# Substitutions in a minibinder against a bacterial O-linked GlcNAc transferase

Target, a bacterial O-linked GlcNAc transferase (possibly a single domain): MTVRVLQQYVFDAEKAFERQEWLEGKDLLHEALEMEPVYAKAHNHLGWLHLYYIVDFKLAEMHLKLALKYAPDYHAPYMHMAQLLFDMGKWQKLEQLLNKAMHVAGVQRSFIYNDLGRLYEVQGEYSKAIDHYKLAARHTLDNQEIDGIRGNIKRTRKKRWMLFW

Starting binder: MSEFDPSSSSSSGERIISAMRAFQQARNEEEAQEQLEELRELFREEGVEDPEEFLFAVQYFLDTGRSPETVVRVLFAPE

Here is the predicted structure of the unmutated complex.
């Protein structure tokens, strides 16, 4: 019973978001949290909302941390937290998160390696970044993902080459 | 009516809830800050690594209409 009701709140919130009714969806997710305060999916969606739409990085981080605390095997918060930490420039926390995500079955290795590549690229470790981008490409069959990774490699090789100018 | 078992987690939970209620009922900034400082100390006693993070969460969840009991569950629920 309770699980079905929680799922309905989240479903209705997702429908509100599809209609761009951000505050309605937010309120529905908070109703789910009143019923089950540790419902990781509701925290994940609130984190996602504050990362992209009702932007507030401190709230996004709070909710995503709670989602990870109460459902450490739930994959979605790892992906959102990684983007948040990257946007905030929190490189040490990002690396720690990605290493932890390596042990979460639902988090794709291609995502983890690509984000590690991005982390090392922004730190100027271009050869290390390229190595991780290559690992990312080996772990995916999605052509759009592969094209993006190839673009990352090409850009990073150019940056490395420019160091010798 | 016997006093609650002196085990730290149960006693601290009641003190934390009481401080949250007092924070909600604060009539001015001075009263609100007194309760936030009490909460900060209670979180330190519970071994919270970053009490300011917990204070941020308390203020946010109370301001969005969550009950103190709900906030305690959000912050201290096992696993």

All structures and changes in binding described here are computed, not measured.

## 1. E3->T

In this model, E3->T appears to leave the binder no better or worse at binding the target. Position 3 lies in a loop near the binder's N terminus, where neither glutamate nor threonine makes lasting contact with the target. At the other end of the chain, binder E79 settles against target K69, with no evident benefit. The starting design remains the baseline.

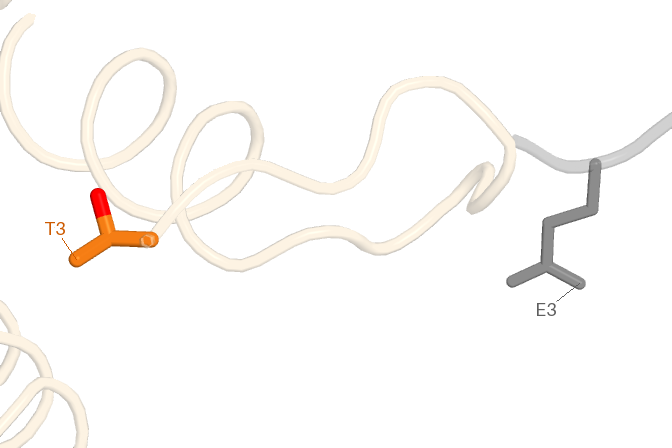
E3->T with the old binder overlaid on the new pose, the old side chain in gray and the new in orange; target residues, blue in these close-ups, are too distant to appear. The close-ups each come from a single predicted structure, whose polar contacts are dashed; the text goes by what most predictions agree on, which may be fewer bonds.

## 2. E79->P

E79->P is predicted to stabilize the complex. Both glutamate and proline at the binder's last position only graze target K69 and Y70, but nearby binder A77 gains backbone hydrogen bonds to those residues. Proline restricts backbone motion, so it may hold the tail in a shape that suits these bonds. P79 joins the baseline.

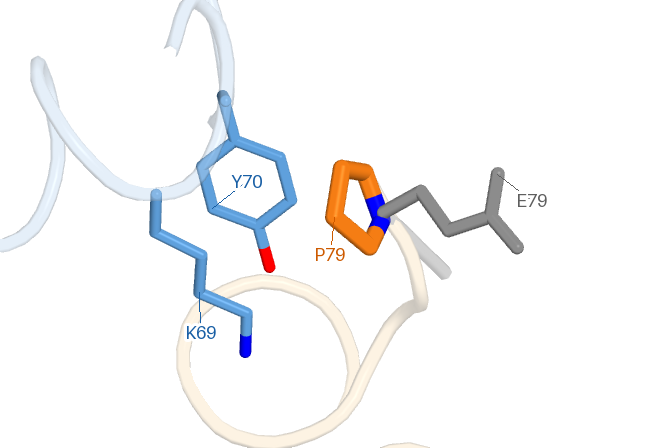
E79->P beside target K69 and Y70.

## 3. F61->V

Grafting F61->V onto the baseline greatly loosens its predicted grip on the target. The phenylalanine, in binder helix 3, rests against target M62 and L66. With valine, the complex cannot be modelled reliably, so its contacts are unknown. A short, branched side chain probably cannot cover this hydrophobic patch as the ring does. F61 stays.

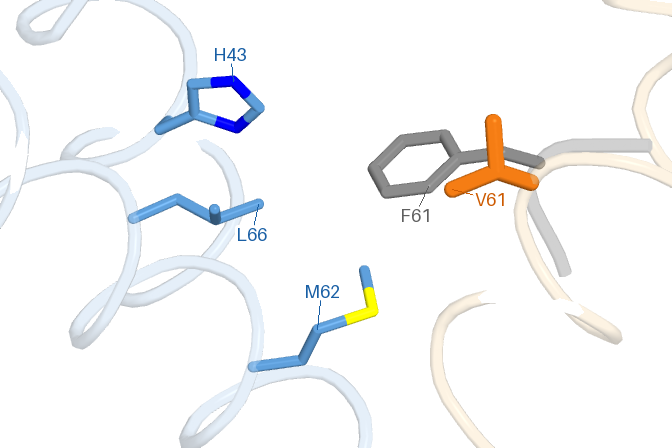
F61->V with target H43, M62 and L66.

## 4. E53->W

With E53->W, the modelled binder appears worse at binding the target. The glutamate in helix 3 lies along target K65 and forms a salt bridge with it, although the like charge of target E61 is close. Tryptophan contacts target E61, M62 and K65, while binder D50 takes up a salt bridge to K65. Since the lysine still has a partner, the cost may come from fitting a bulky ring among charged side chains. E53 is retained.

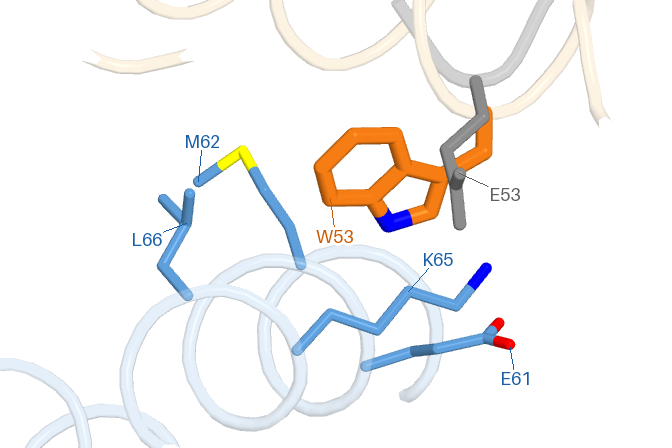
E53->W with target E61, M62, K65 and L66.

## 5. F56->L

The predicted outcome of F56->L is a less stable complex. In helix 3, phenylalanine spans target K58, L59 and M62, whereas leucine reaches only K58 and M62. The binder's neighboring rings also shift: Y60 meets target H63, and F61 gains target H43 but loses M62. Hydrophobic character alone seems insufficient here without the ring's reach. The baseline keeps F56.

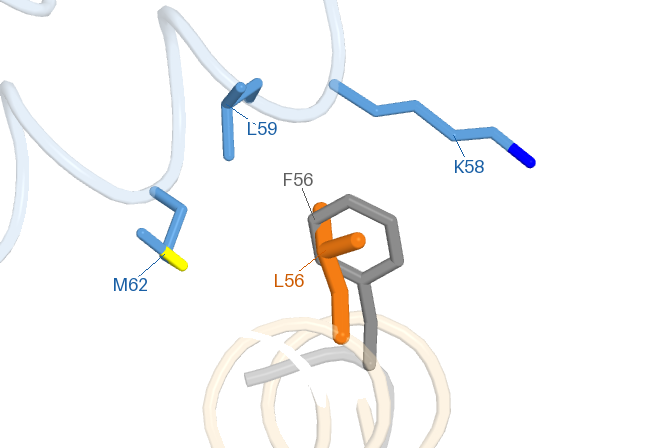
F56->L with target K58, L59 and M62.

## 6. F76->K

Introducing F76->K loosens the baseline's computed grip. This helix 4 phenylalanine only skims target K69 and Y70, and lysine skims K69 alone. More changes elsewhere: binder Y60 gains target H63, but binder F61 leaves target M62, binder T70 leaves target P37, and binder R73 loses its salt bridge to target E36. F76 may therefore help position the binding helices despite having little contact of its own. It is kept.

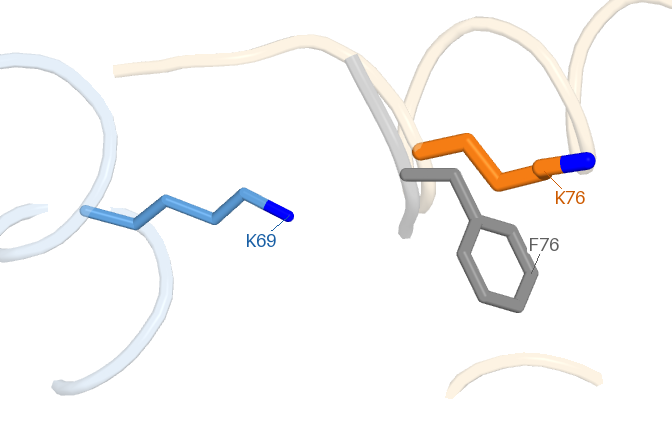
F76->K near target K69.

## 7. R66->F

In this model, R66->F appears to make the binder better at binding the target. From the loop between helices 3 and 4, the baseline's arginine makes only glancing contact with target H30, L33 and E34. Phenylalanine lies firmly against L33 and E34, probably burying nonpolar surface that the flexible, charged arginine covers poorly.

Binder F61, T64 and R73 also gain contact with target H63, H30 and P37, respectively. Binder E53 no longer lies along target K65, though their salt bridge persists. F66 is carried forward with P79.

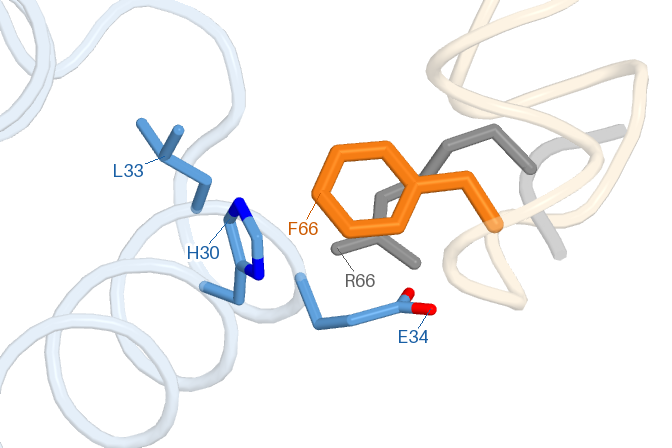
R66->F with target H30, L33 and E34.

## 8. E53->M

E53->M is expected to leave the stability of the complex essentially unchanged. Methionine gives up the salt bridge to target K65 and leans against target M62, while binder D50 again pairs with K65. Tryptophan allows the same substitute pairing yet fares worse, which suggests that a slender, flexible side chain is easier to accommodate. The baseline retains E53.

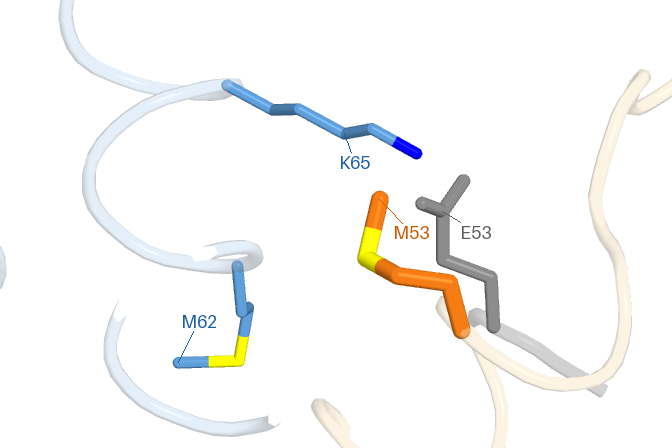
E53->M with target M62 and K65.

## 9. E53->D

Grafting E53->D onto the baseline leaves its predicted grip about the same. Aspartate preserves the salt bridge to target K65 and also pairs with target K58. The added pairing brings no clear advantage, perhaps because surface salt bridges must compete with water. The substitution is not adopted.

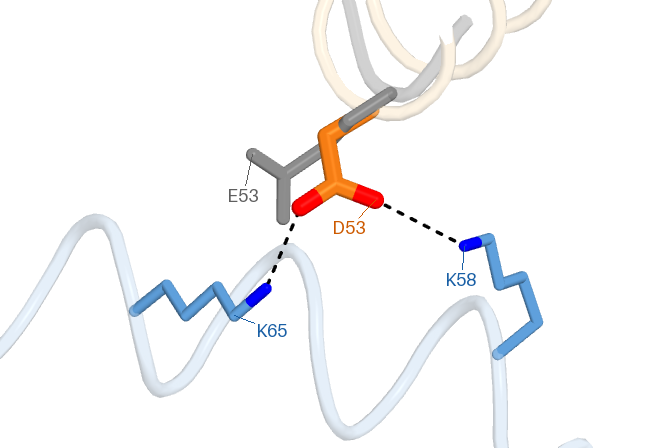
E53->D with target K58 and K65.

## 10. F61->L

Modelling suggests that F61->L leaves the binder far worse at binding the target. Phenylalanine in this baseline contacts target M62, H63 and L66, but leucine merely brushes M62. A new contact between binder F66 and target H30 does not compensate. Both valine and leucine fare very poorly, so the site appears to need the size and flat face of a ring. F61 remains.

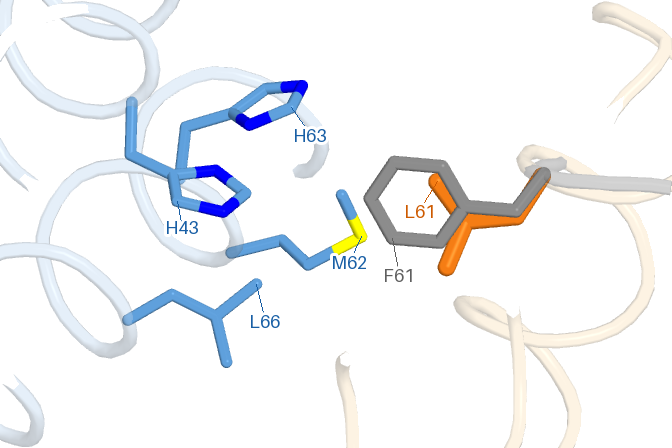
F61->L with target H43, M62, H63 and L66.

## 11. E53->K

The computed outcome of E53->K is a strongly destabilized complex. The salt bridge to target K65 gives way to a positive charge close to target K65 and K93, and binder V74 loses contact with target L66. Neutral methionine is tolerated here, so repulsion is a likelier explanation than the missing salt bridge alone. E53 stays.

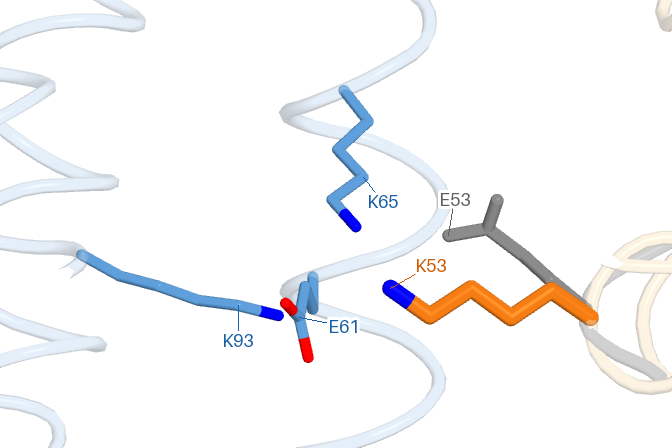
E53->K with target E61, K65 and K93.

## 12. R73->Y

Adding R73->Y to the baseline improves its predicted grip. The helix 4 arginine forms a salt bridge with target E36 and rests against P37 in the same target loop. Tyrosine trades these for contact with target V38, while the backbone hydrogen bond to target Y70 survives.

Elsewhere, binder E53, Y60 and F61 settle against target K65, H30 and H43, respectively, while binder T64 leaves target H30 and binder F66 leaves target E34. The gain may reflect both the new nonpolar contact and a better seating of helix 3. Y73 joins F66 and P79 in the baseline.

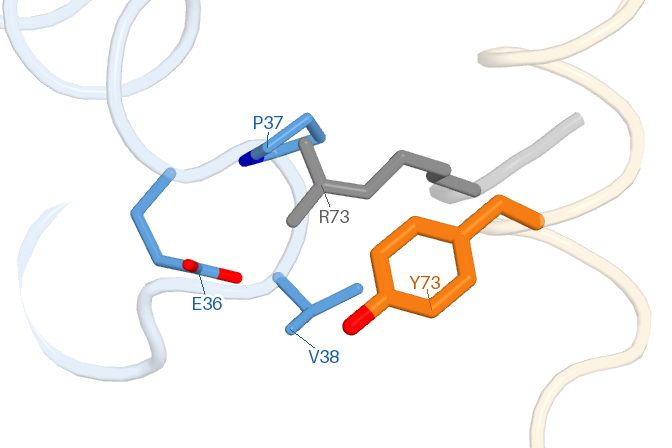
R73->Y with target E36, P37 and V38.

## 13. Y60->E

In this model, Y60->E appears to leave the binder worse at binding the target. The helix 3 tyrosine hydrogen-bonds to target H30 and lies against H30, L59 and M62. Glutamate keeps contact with L59 and M62 but loses both interactions with the histidine. That loss, together with a charge placed beside hydrophobic residues, plausibly explains the result. Y60 is retained.

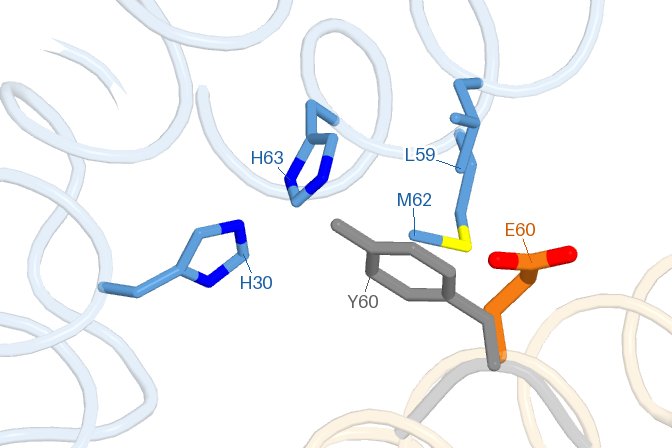
Y60->E with target H30, L59, M62 and H63.

## 14. E53->D

Repeated on the baseline that now carries Y73, E53->D leaves the predicted stability of the complex about the same. Glutamate lies along target K65 and pairs with it, close to the like charge of target E61. Aspartate again bridges to target K58 and K65, and binder F66 shifts from target P37 to E34. The two acids seem interchangeable in both backgrounds, and E53 stays.

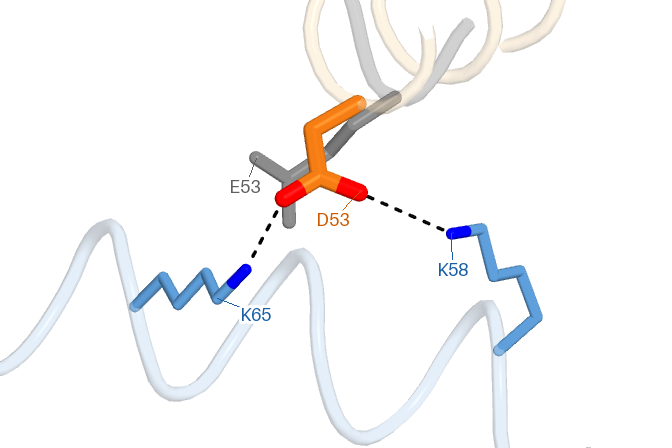
E53->D with target K58 and K65.

## 15. S2->I

Grafting S2->I onto the baseline makes no clear difference to its modelled grip. Neither side chain in the binder's N-terminal loop stays in contact with the target, so the added hydrophobic group has no evident partner there. S2 is kept.

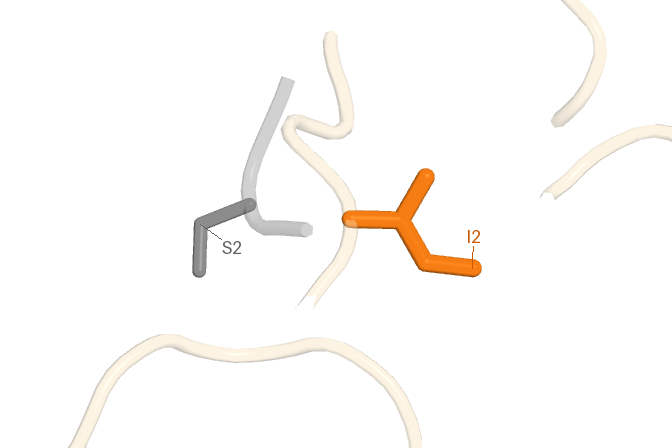
S2->I, with no target residue near enough to be drawn.

## 16. L75->Y

L75->Y is predicted to leave the binder far worse at binding the target. The helix 4 leucine makes a backbone hydrogen bond to target K69. Tyrosine keeps that bond and adds contact with target L66, and binder V74 gains a backbone hydrogen bond to K69. However, binder F61 loses target H63, and binder A77 no longer rests against target Y70. The larger ring may disturb its neighbors, although these contacts do not fully explain so large a decline. L75 remains.

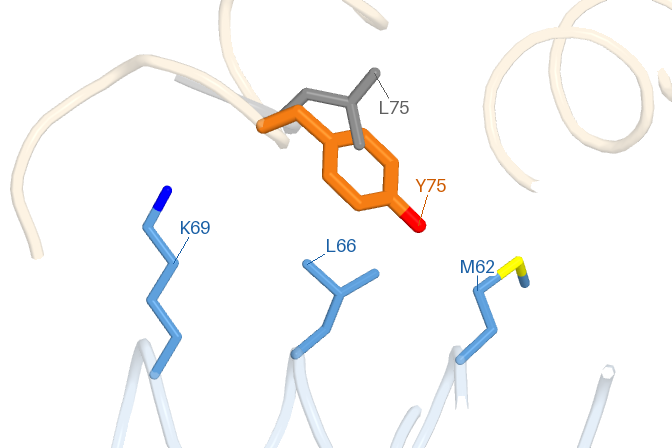
L75->Y with target M62, L66 and K69.

## The final design and what the target favors

The best design carries E79->P, R66->F and R73->Y. It is predicted to bind far better than the starting design, and its interface is modelled with confidence.

Final binder: MSEFDPSSSSSSGERIISAMRAFQQARNEEEAQEQLEELRELFREEGVEDPEEFLFAVQYFLDTGFSPETVVYVLFAPP

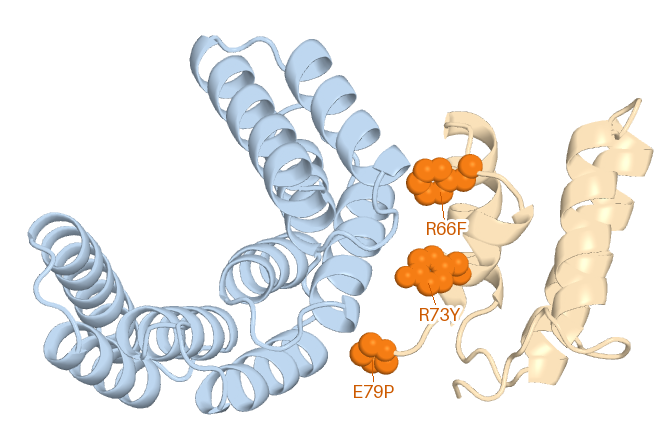
The final complex, with the target in pale blue, the binder in pale orange and the side chains that differ from the start as orange spheres.

The predictions favor aromatic side chains along binder helix 3, around target M62. Binder F56 covers target K58, L59 and M62, binder Y60 adds a hydrogen bond to target H30, and binder F61 contacts target H43, M62, H63 and L66. They also favor rings over arginine at binder positions 66 and 73, where phenylalanine meets target L33 and P37 and tyrosine meets target V38.

Helix 4 and the tail supply backbone hydrogen bonds from binder Y73, V74, L75 and A77 to the target's K69 and Y70 region. Here the predictions favor leucine at 75, phenylalanine at 76 and a terminal proline. Binder position 53, facing target K65, accepts either acid or methionine, and the substitutions tried at positions 2 and 3 make little difference.

The changes to avoid, on these predictions, are smaller aliphatic residues at binder positions 56 and especially 61, glutamate at 60, lysine or tryptophan at 53, tyrosine at 75 and lysine at 76.